User: The target is a phosphotyrosine protein phosphatase I domain-containing protein from Mycobacteriaceae.

Target sequence: MHVLFVCTGNICRSPIAERLAVLFAERLQVPEFTASSAGTRALVGYPIHPDSVRVIESLGGDASDFSARRLSAKIASGADLILTMTREHCDVVLEKVPRQLSRTYTLAQAARLAAEFAPANITDLAALRPRVATDKRWDISDPIGQSPEFFTDVGGRIADLLPPIVELCRRSVS

Starting minibinder: SKSLEEIANFFFDLAYKIAERMEETEDQEELIEYLNPLYEEIKREGKLKLTQEEMKEKFLEKLKDDPELQEFVRKFFQ

Predicted structure:
Amino acid sequence: MHVLFVCTGNICRSPIAERLAVLFAERLQVPEFTASSAGTRALVGYPIHPDSVRVIESLGGDASDFSARRLSAKIASGADLILTMTREHCDVVLEKVPRQLSRTYTLAQAARLAAEFAPANITDLAALRPRVATDKRWDISDPIGQSPEFFTDVGGRIADLLPPIVELCRRSVS
Amino acid sequence: SKSLEEIANFFFDLAYKIAERMEETEDQEELIEYLNPLYEEIKREGKLKLTQEEMKEKFLEKLKDDPELQEFVRKFFQ
């Protein structure tokens, strides 16, 4: 099971999602779970933003050994599930790799589908997609240039959305 | 004057704002590549060799074609 998280710069939001997903999957003992992240306009080679490092570490995650990378068709094609911070990021993924439509969701949409309908497998999400409309109010705000408290709020939002998704991943490999 | 922590965060903020541009100039691309080593110097050394005025002058020159980003830099170094 490989989950790809997508944001713009690959320094603030998607690294938090990646590293917390790994942490939560370890705690749930999900076998062979991996996560990665990429940016639609990535700061290639940059480390995780210092305020995002603080958020990851405060929640028990590991922020080490990270280098930002640009989203590519190859990267997107290798994922079993693609979770974007915003609807606009989702559009960029699908422009590059239209074949991944059934595997691509906003983080908020995937979390709501997983929590509300408790599907048995990640492959069931595509049939459920019409049940939960996307809404820009659910997009994960970009914290760049904002206060440390804003980074904490964004990280907390991501942390709240991940558990039903990770549980779905666990069920999918069971 | 700004603390080293504030300067480090600013490097990421500036690099990100440049990366959001649809049409970056060559000078702007070079600035993005220049900012990461400066951050690593802060991490490694706990200081910077460049003064804040030297950084301001360098950044404004690299942003000469982008008045909006120049203003962003000027506000930070006030």
């Amino acid at each position: 099971m490989h989950v790809l998280f997508v944001c713009t710069g690959n320094i603030c939001r998607s690294p938090i999602a990646e590293r917390l997903a790994v942490l939560f999957a370890e705690r749930l003992q999900v076998p062979e779970f991996t996560a990665s992240s990429a940016g639609t306009r990535a700061l290639v080679g940059y480390p995780i933003h210092p305020d995002s490092v603080r958020v990851i570490e405060s929640l028990g995650g590991d922020a080490s050994d990270f280098s930002a990378r640009r989203l590519s068709a190859k990267i997107a094609s290798g994922a079993d599930l693609i979770l974007t911070m915003t609807r606009e990021h989702c559009d960029v993924v699908l422009e590059k790799v239209p074949r991944q439509l059934s595997r691509t969701y906003t983080l908020a949409q995937a979390a709501r589908l997983a929590a509300e309908f408790a599907p048995a497998n990640i492959t069931d999400l595509a049939a459920l997609r019409p049940r939960v409309a996307t809404d820009k109010r659910w997009d994960i705000s970009d914290p760049i240039g904002q206060s440390p408290e804003f980074f904490t709020d964004v990280g907390g939002r991501i942390a709240d959305l991940l558990p039903p998704i990770v549980e779905l991943c666990r069920r999918s490999v069971s | 004057s700004k603390s080293l922590e504030e300067i480090a965060n600013f490097f990421f903020d500036l690099a990100y704002k440049i990366a959001e541009r649809m049409e970056e100039t060559e000078d702007q691309e070079e600035l993005i590549e220049y900012l990461n080593p400066l951050y690593e110097e802060i991490k490694r050394e706990g200081k910077l060799k460049l003064t804040q005025e030297e950084m301001k002058e360098k950044f404004l020159e690299k942003l000469k074609d982008d008045p909006e980003l120049q203003e962003f830099v000027r506000k930070f170094f006030q």

Expert: All structures and binding effects here are computed predictions, not measurements.

User: Quick check on binder substitution F12->W: gain, loss, or wash?

Expert: A large predicted loss. F12, on the binder's first helix, nestles against target Y46, P47, H49 and P50. The mutant cannot be placed reliably, which suggests that tryptophan is too bulky for this site.

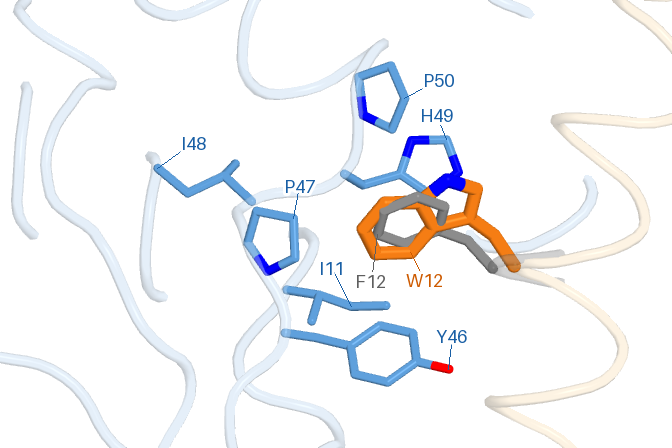
F12->W near target Y46, P47, H49 and P50, with the old side chain gray, the new one orange and target residues blue. Throughout, dashed lines are the polar contacts of just the one model drawn; the text goes by what most predictions agree on, which may be fewer bonds.

User: Characterise the binding outcome of Y16->N/Y39->I/E40->M.

Expert: Impaired binding is predicted. Binder Y16 lies against target T8, G9 and I144 and hydrogen-bonds to D142. On the second helix, Y39 covers target P47 and P50, while binder E40 grazes that P47. The mutant's pose is uncertain, and no single substitution can be blamed.

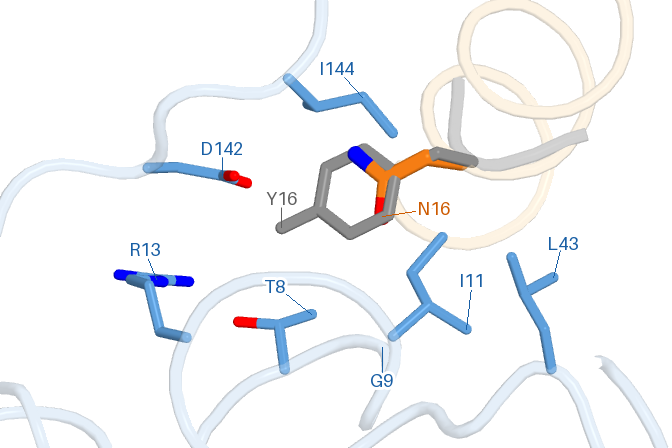
Y16->N near target T8, G9, D142 and I144.

User: True or false: A19->W would boost affinity.

Expert: False; predicted affinity goes down. A19, on the first helix, only brushes target R41 and L43. Tryptophan may not fit there, though no dependable pose shows this.

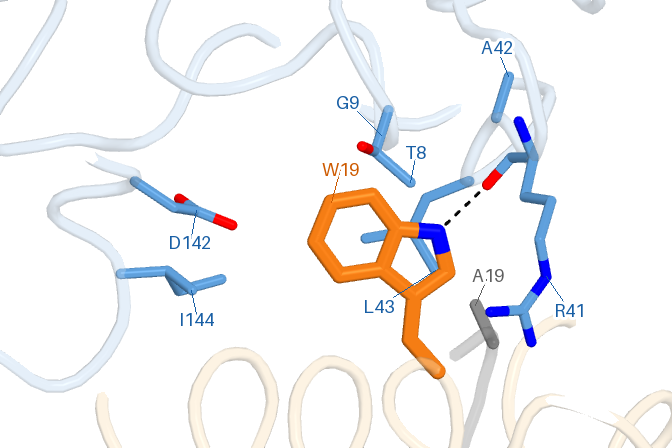
A19->W near target R41, A42 and L43.

User: Is F12->L/R21->W/M22->Q harmful or helpful to the complex?

Expert: Very harmful, as modelled. In the binder's loop, R21 makes a backbone hydrogen bond to target R41, which binder M22 skims. Losing the F12 ring could be costly, but the substitutions come together and their new contacts are unresolved.

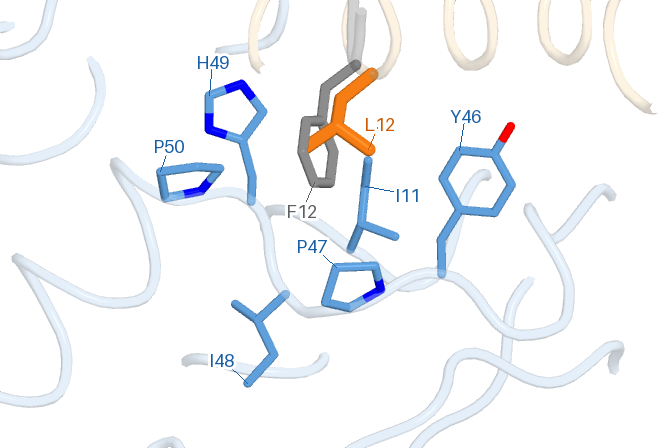
F12->L near target Y46, P47, H49 and P50.

User: Would F12->H/A19->I/Y39->R be a step backward?

Expert: Yes, predicted binding worsens sharply, and no clear pose emerges. Two rings resting on target P47 and P50 give way to more polar side chains, plausibly a poor match for prolines. The isoleucine may also contribute.

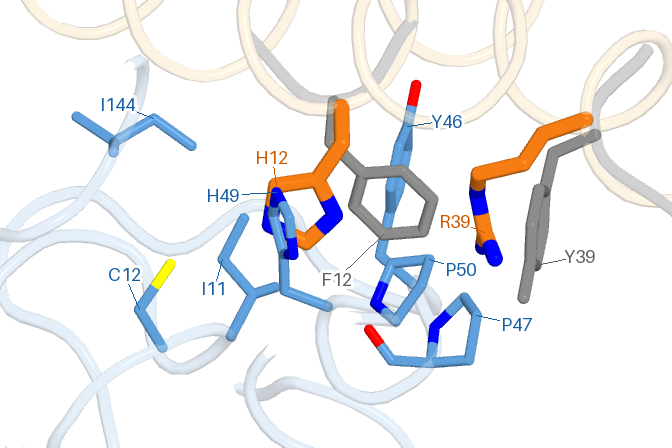
F12->H/Y39->R laid onto the earlier design's pose, near target Y46, P47, H49 and P50.

User: F12->Y/E24->T/Y39->W: gain, loss, or wash?

Expert: A predicted loss. Binder positions 12 and 39 stay aromatic but grow, and loop residue E24 has only a glancing contact with target R41 to lose. Aromatic character alone may not suffice, though an uncertain pose leaves the cause open.

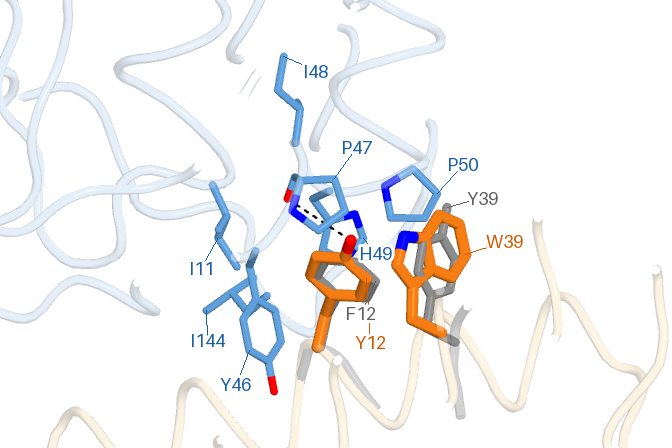
F12->Y/Y39->W near target Y46, P47, H49 and P50.

User: How would you characterise K17->F/A19->N/N36->K?

Expert: Greatly improved predicted binding. Binder K17 has no stable contact, whereas F17 meets hydrophobic target I144. N19 turns alanine's faint contacts into hydrogen bonds with target R41 and packing against L43. K36 still leans on target Y46, but hydrogen-bonds to the G45 backbone instead of Y46.

Elsewhere, binder E24 gains a salt bridge to target R41, while binder Y16 and I32 lose packing against target D142 and L43, respectively. The credit cannot be divided, and all three substitutions enter the best design so far.

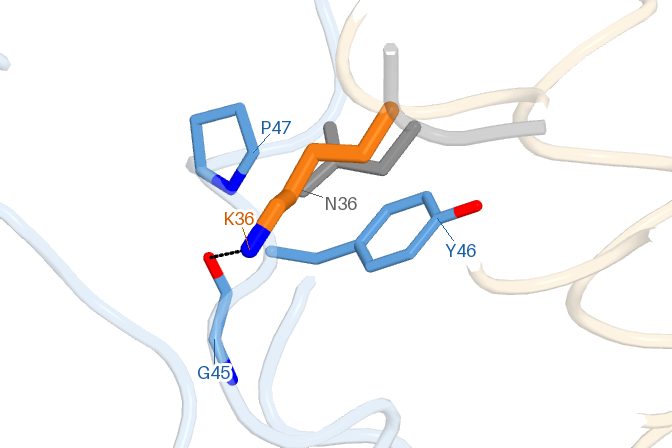
N36->K near target G45, Y46 and P47.

User: True or false: adding E20->Q would raise affinity.

Expert: True, predicted affinity goes up, and Q20 is kept. At the end of the first helix, E20 scarcely reaches target R41. Glutamine lies against that arginine and hydrogen-bonds to its backbone and side chain. The amide probably helps because, unlike glutamate, it can donate hydrogen bonds as well as accept them. Binder K36 also gains a backbone hydrogen bond to target Y46.

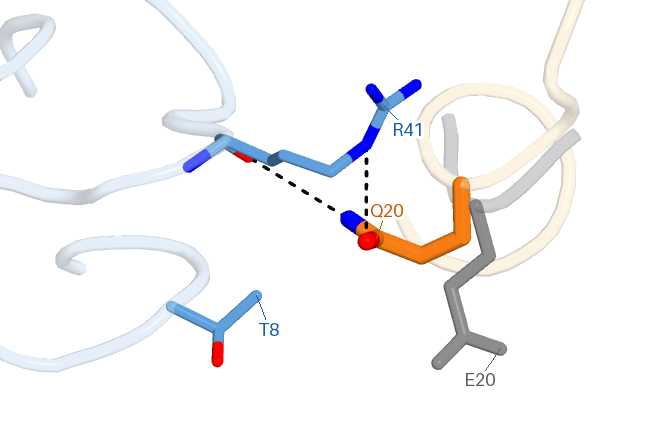
E20->Q near target T8 and R41.

User: Is E29->K harmful or helpful?

Expert: Neither; the prediction is roughly neutral. This second-helix position makes no lasting target contact with either charge, and E29 stays.

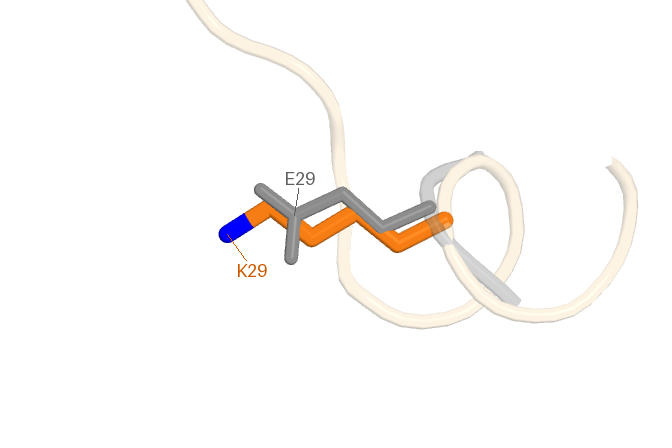
E29->K, with no target residue close enough to draw.

User: Would N9->S be a step backward?

Expert: No, a predicted step forward. On the first helix, N9 merely brushes target H49, P50 and D51, while serine's short hydroxyl side chain hydrogen-bonds to D51. The helix seems to seat better: binder D13 gains a hydrogen bond to target H49, and binder Y16 gains packing against target T8 and I11. This becomes the best design so far.

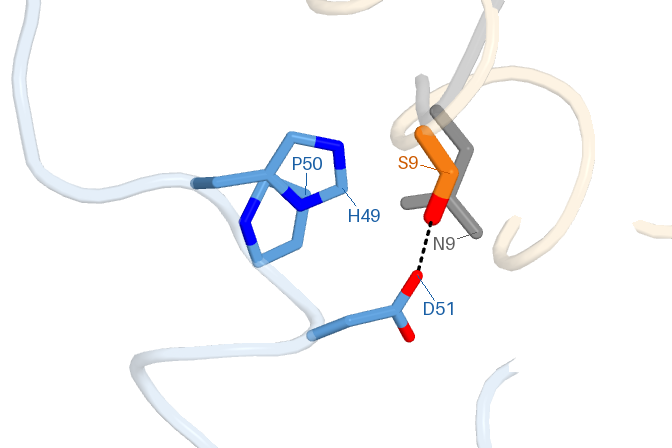
N9->S near target H49, P50 and D51.

User: Quick check on Y16->F/N19->M/I32->E: gain, loss, or wash?

Expert: A large predicted loss. F16 lacks the hydroxyl that bonds to target D142, and M19 cannot make asparagine's side-chain hydrogen bonds to the target backbone at R41 and A42. On the second helix, E32 gives up isoleucine's packing and backbone hydrogen bond with target Y46. Binder Q20, R21 and K36 also lose contacts. Which substitution matters most is unclear.

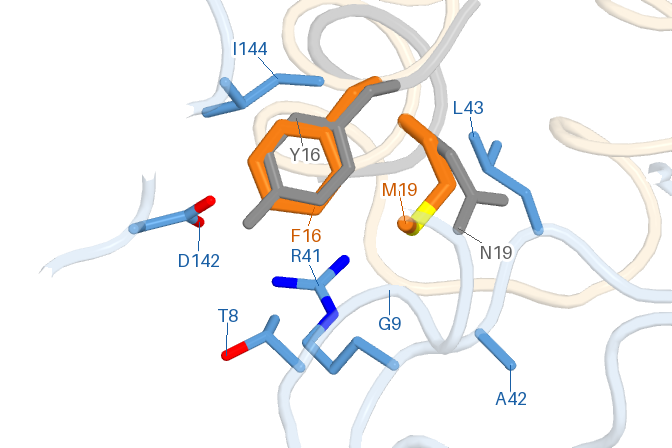
Y16->F/N19->M near target R41, A42, L43 and D142.

User: Characterise the outcome of S9->I/K36->N/Y39->I.

Expert: Severely impaired binding is predicted. I9 rests on target H49 and P50 but forfeits the D51 hydrogen bond. N36 loses touch with target P47, and I39 leaves both target prolines for Y46. Binder F17 also slips off target I144. The contacts gained apparently cannot offset these combined losses.

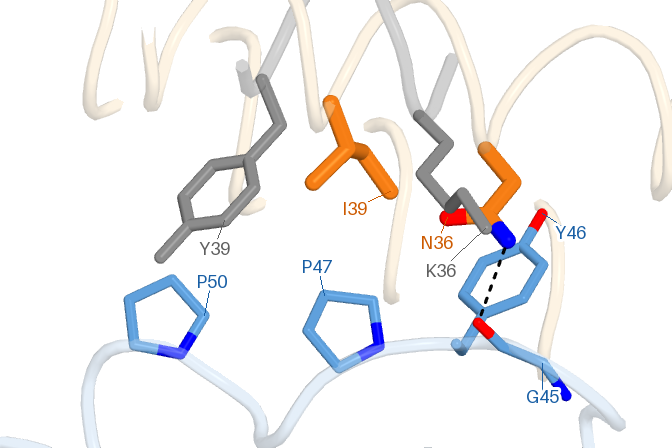
K36->N/Y39->I near target G45, Y46, P47 and P50.

User: True or false: A8->S would boost affinity.

Expert: False; predicted affinity stays level, so A8 remains. Either side chain at this first-helix position only grazes target P50. Binder D13 loses its hydrogen bond to the target G145 backbone at no evident cost.

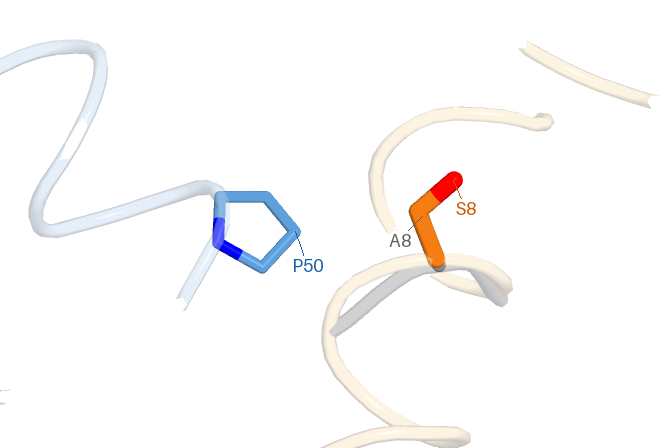
A8->S near target P50.

User: Does F12->T harm or help the complex?

Expert: It is predicted to do great harm. Threonine still touches target H49 and P50 but no longer reaches Y46 and P47, and binder D13, Y16 and R21 lose contacts too. The phenyl ring seems to anchor the wider interface.

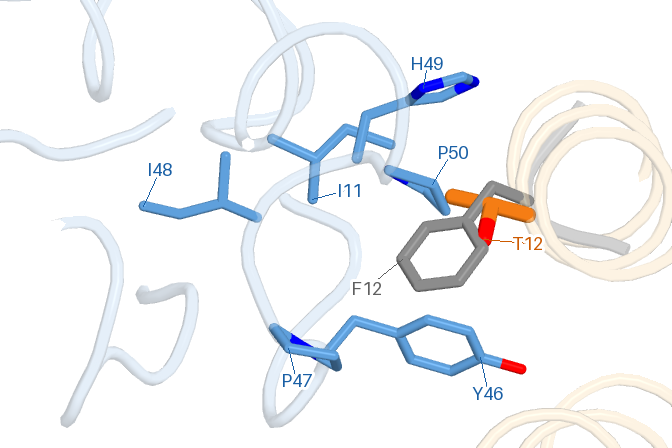
F12->T near target Y46, P47, H49 and P50.

User: Would Y16->F alone be a step backward?

Expert: No, in the prediction it is more like standing still, and Y16 stays. Phenylalanine keeps the packing against target T8, G9, I11 and I144, so the D142 hydrogen bond looks dispensable. That points to N19->M, I32->E or their combined effects as the likelier problem in the earlier triple mutant.

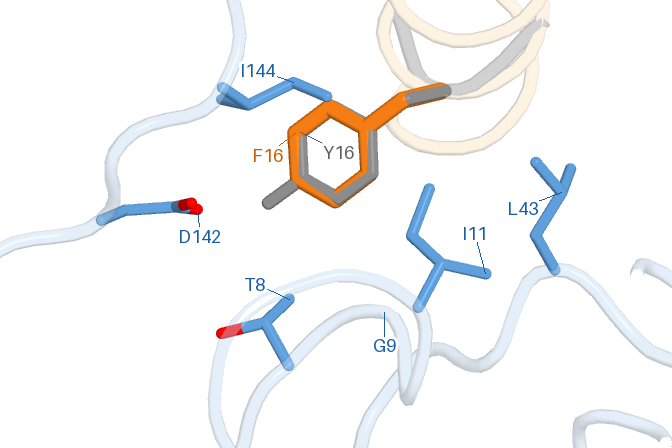
Y16->F near target T8, G9, I11, D142 and I144.

User: D13->A: gain, loss, or wash?

Expert: A predicted wash, so D13 is retained. This first-helix aspartate hydrogen-bonds to target H49 and the G145 backbone. Alanine instead touches target I144, while binder S9 picks up a bond to target H49, which may compensate.

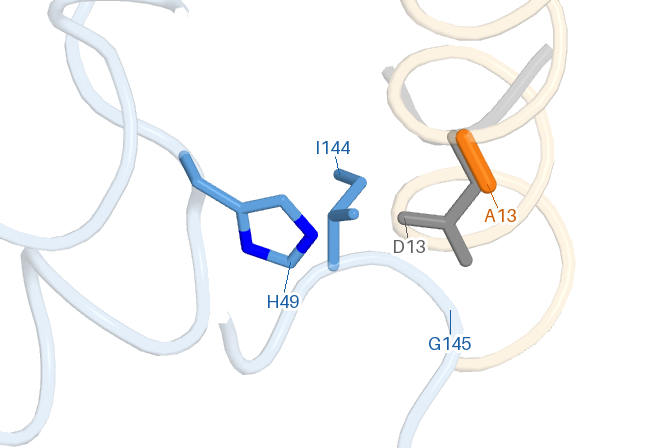
D13->A near target H49, I144 and G145.

User: Characterise the binding outcome of Y39->D.

Expert: Strongly impaired binding is expected. Tyrosine covers target P47 and P50, whereas aspartate holds no consistent contact. A short, charged side chain is probably a poor replacement for an aromatic face against nonpolar proline rings.

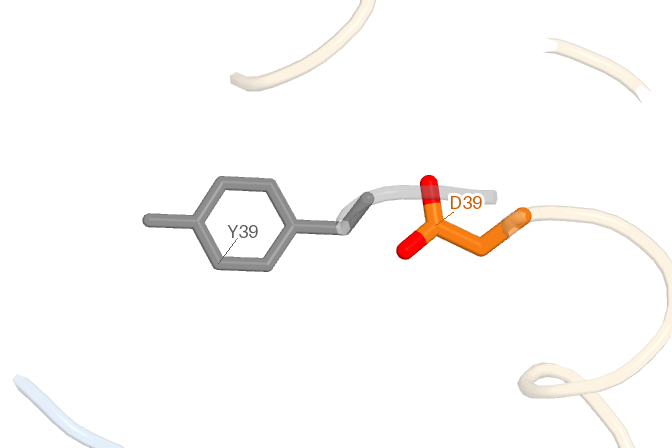
Y39->D with the old binder laid onto the new pose and no target residue close enough to draw.

User: True or false: R21->P would raise affinity.

Expert: False; predicted affinity falls steeply. Binder R21 bonds to target R41 through its own backbone. Proline lacks a backbone NH and restricts the loop's shape, either of which could disrupt this contact, but the mutant's placement is too uncertain to tell.

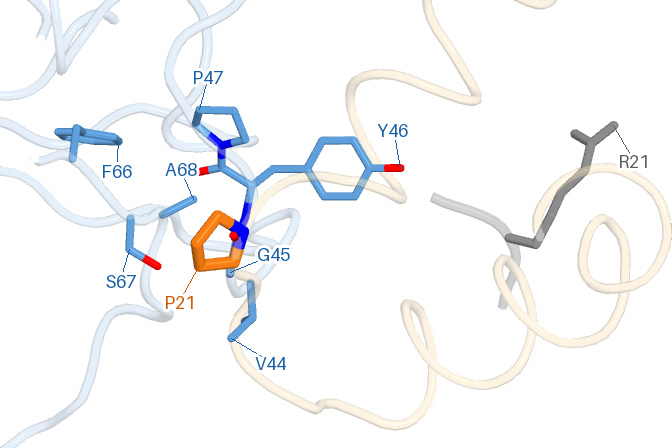
R21->P laid onto the earlier design's pose, with target V44, G45, Y46 and F66 among the residues drawn.

User: Which design is best overall, and what does this target want from a binder?

Expert: The best carries N9->S/K17->F/A19->N/E20->Q/N36->K. It has a confidently modelled interface and is predicted to bind far better than the start.

Its sequence: SKSLEEIASFFFDLAYFINQRMEETEDQEELIEYLKPLYEEIKREGKLKLTQEEMKEKFLEKLKDDPELQEFVRKFFQ

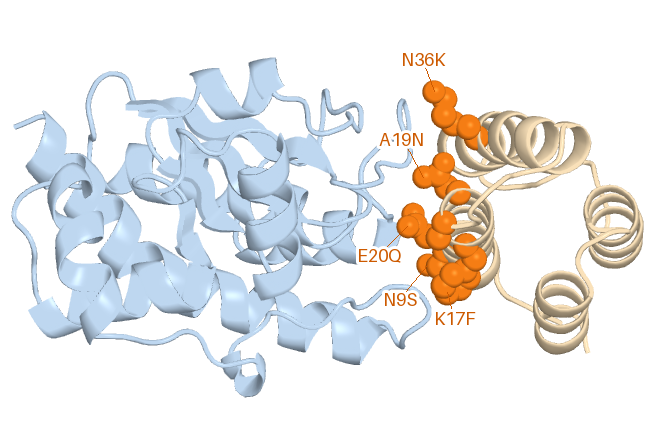
The final complex, with the target pale blue, the binder pale orange and side chains that differ from the start as orange spheres.

The predictions favor aromatic packing flanked by hydrogen bonds. Binder F12 and Y39 cover target P47 and P50, and replacing either alone is very costly in every case tried. Binder position 16 accepts tyrosine or phenylalanine against target T8, G9, I11 and I144. Around these rings, the predictions favor serine at binder position 9 for target D51, and glutamine at binder position 20 for target R41.

Binder F17, N19 and K36 are supported as a group, offering a hydrophobic ring to target I144, an amide to the backbone of target R41 and A42, and a long side chain along target G45 to P47. Binder A15 and I32 add nonpolar contact with target Y46, while binder positions 8, 13 and 29 tolerate the substitutions tried.

In the binder, the predictions argue against tryptophan or threonine at 12, tryptophan at 19, aspartate at 39 and proline at 21.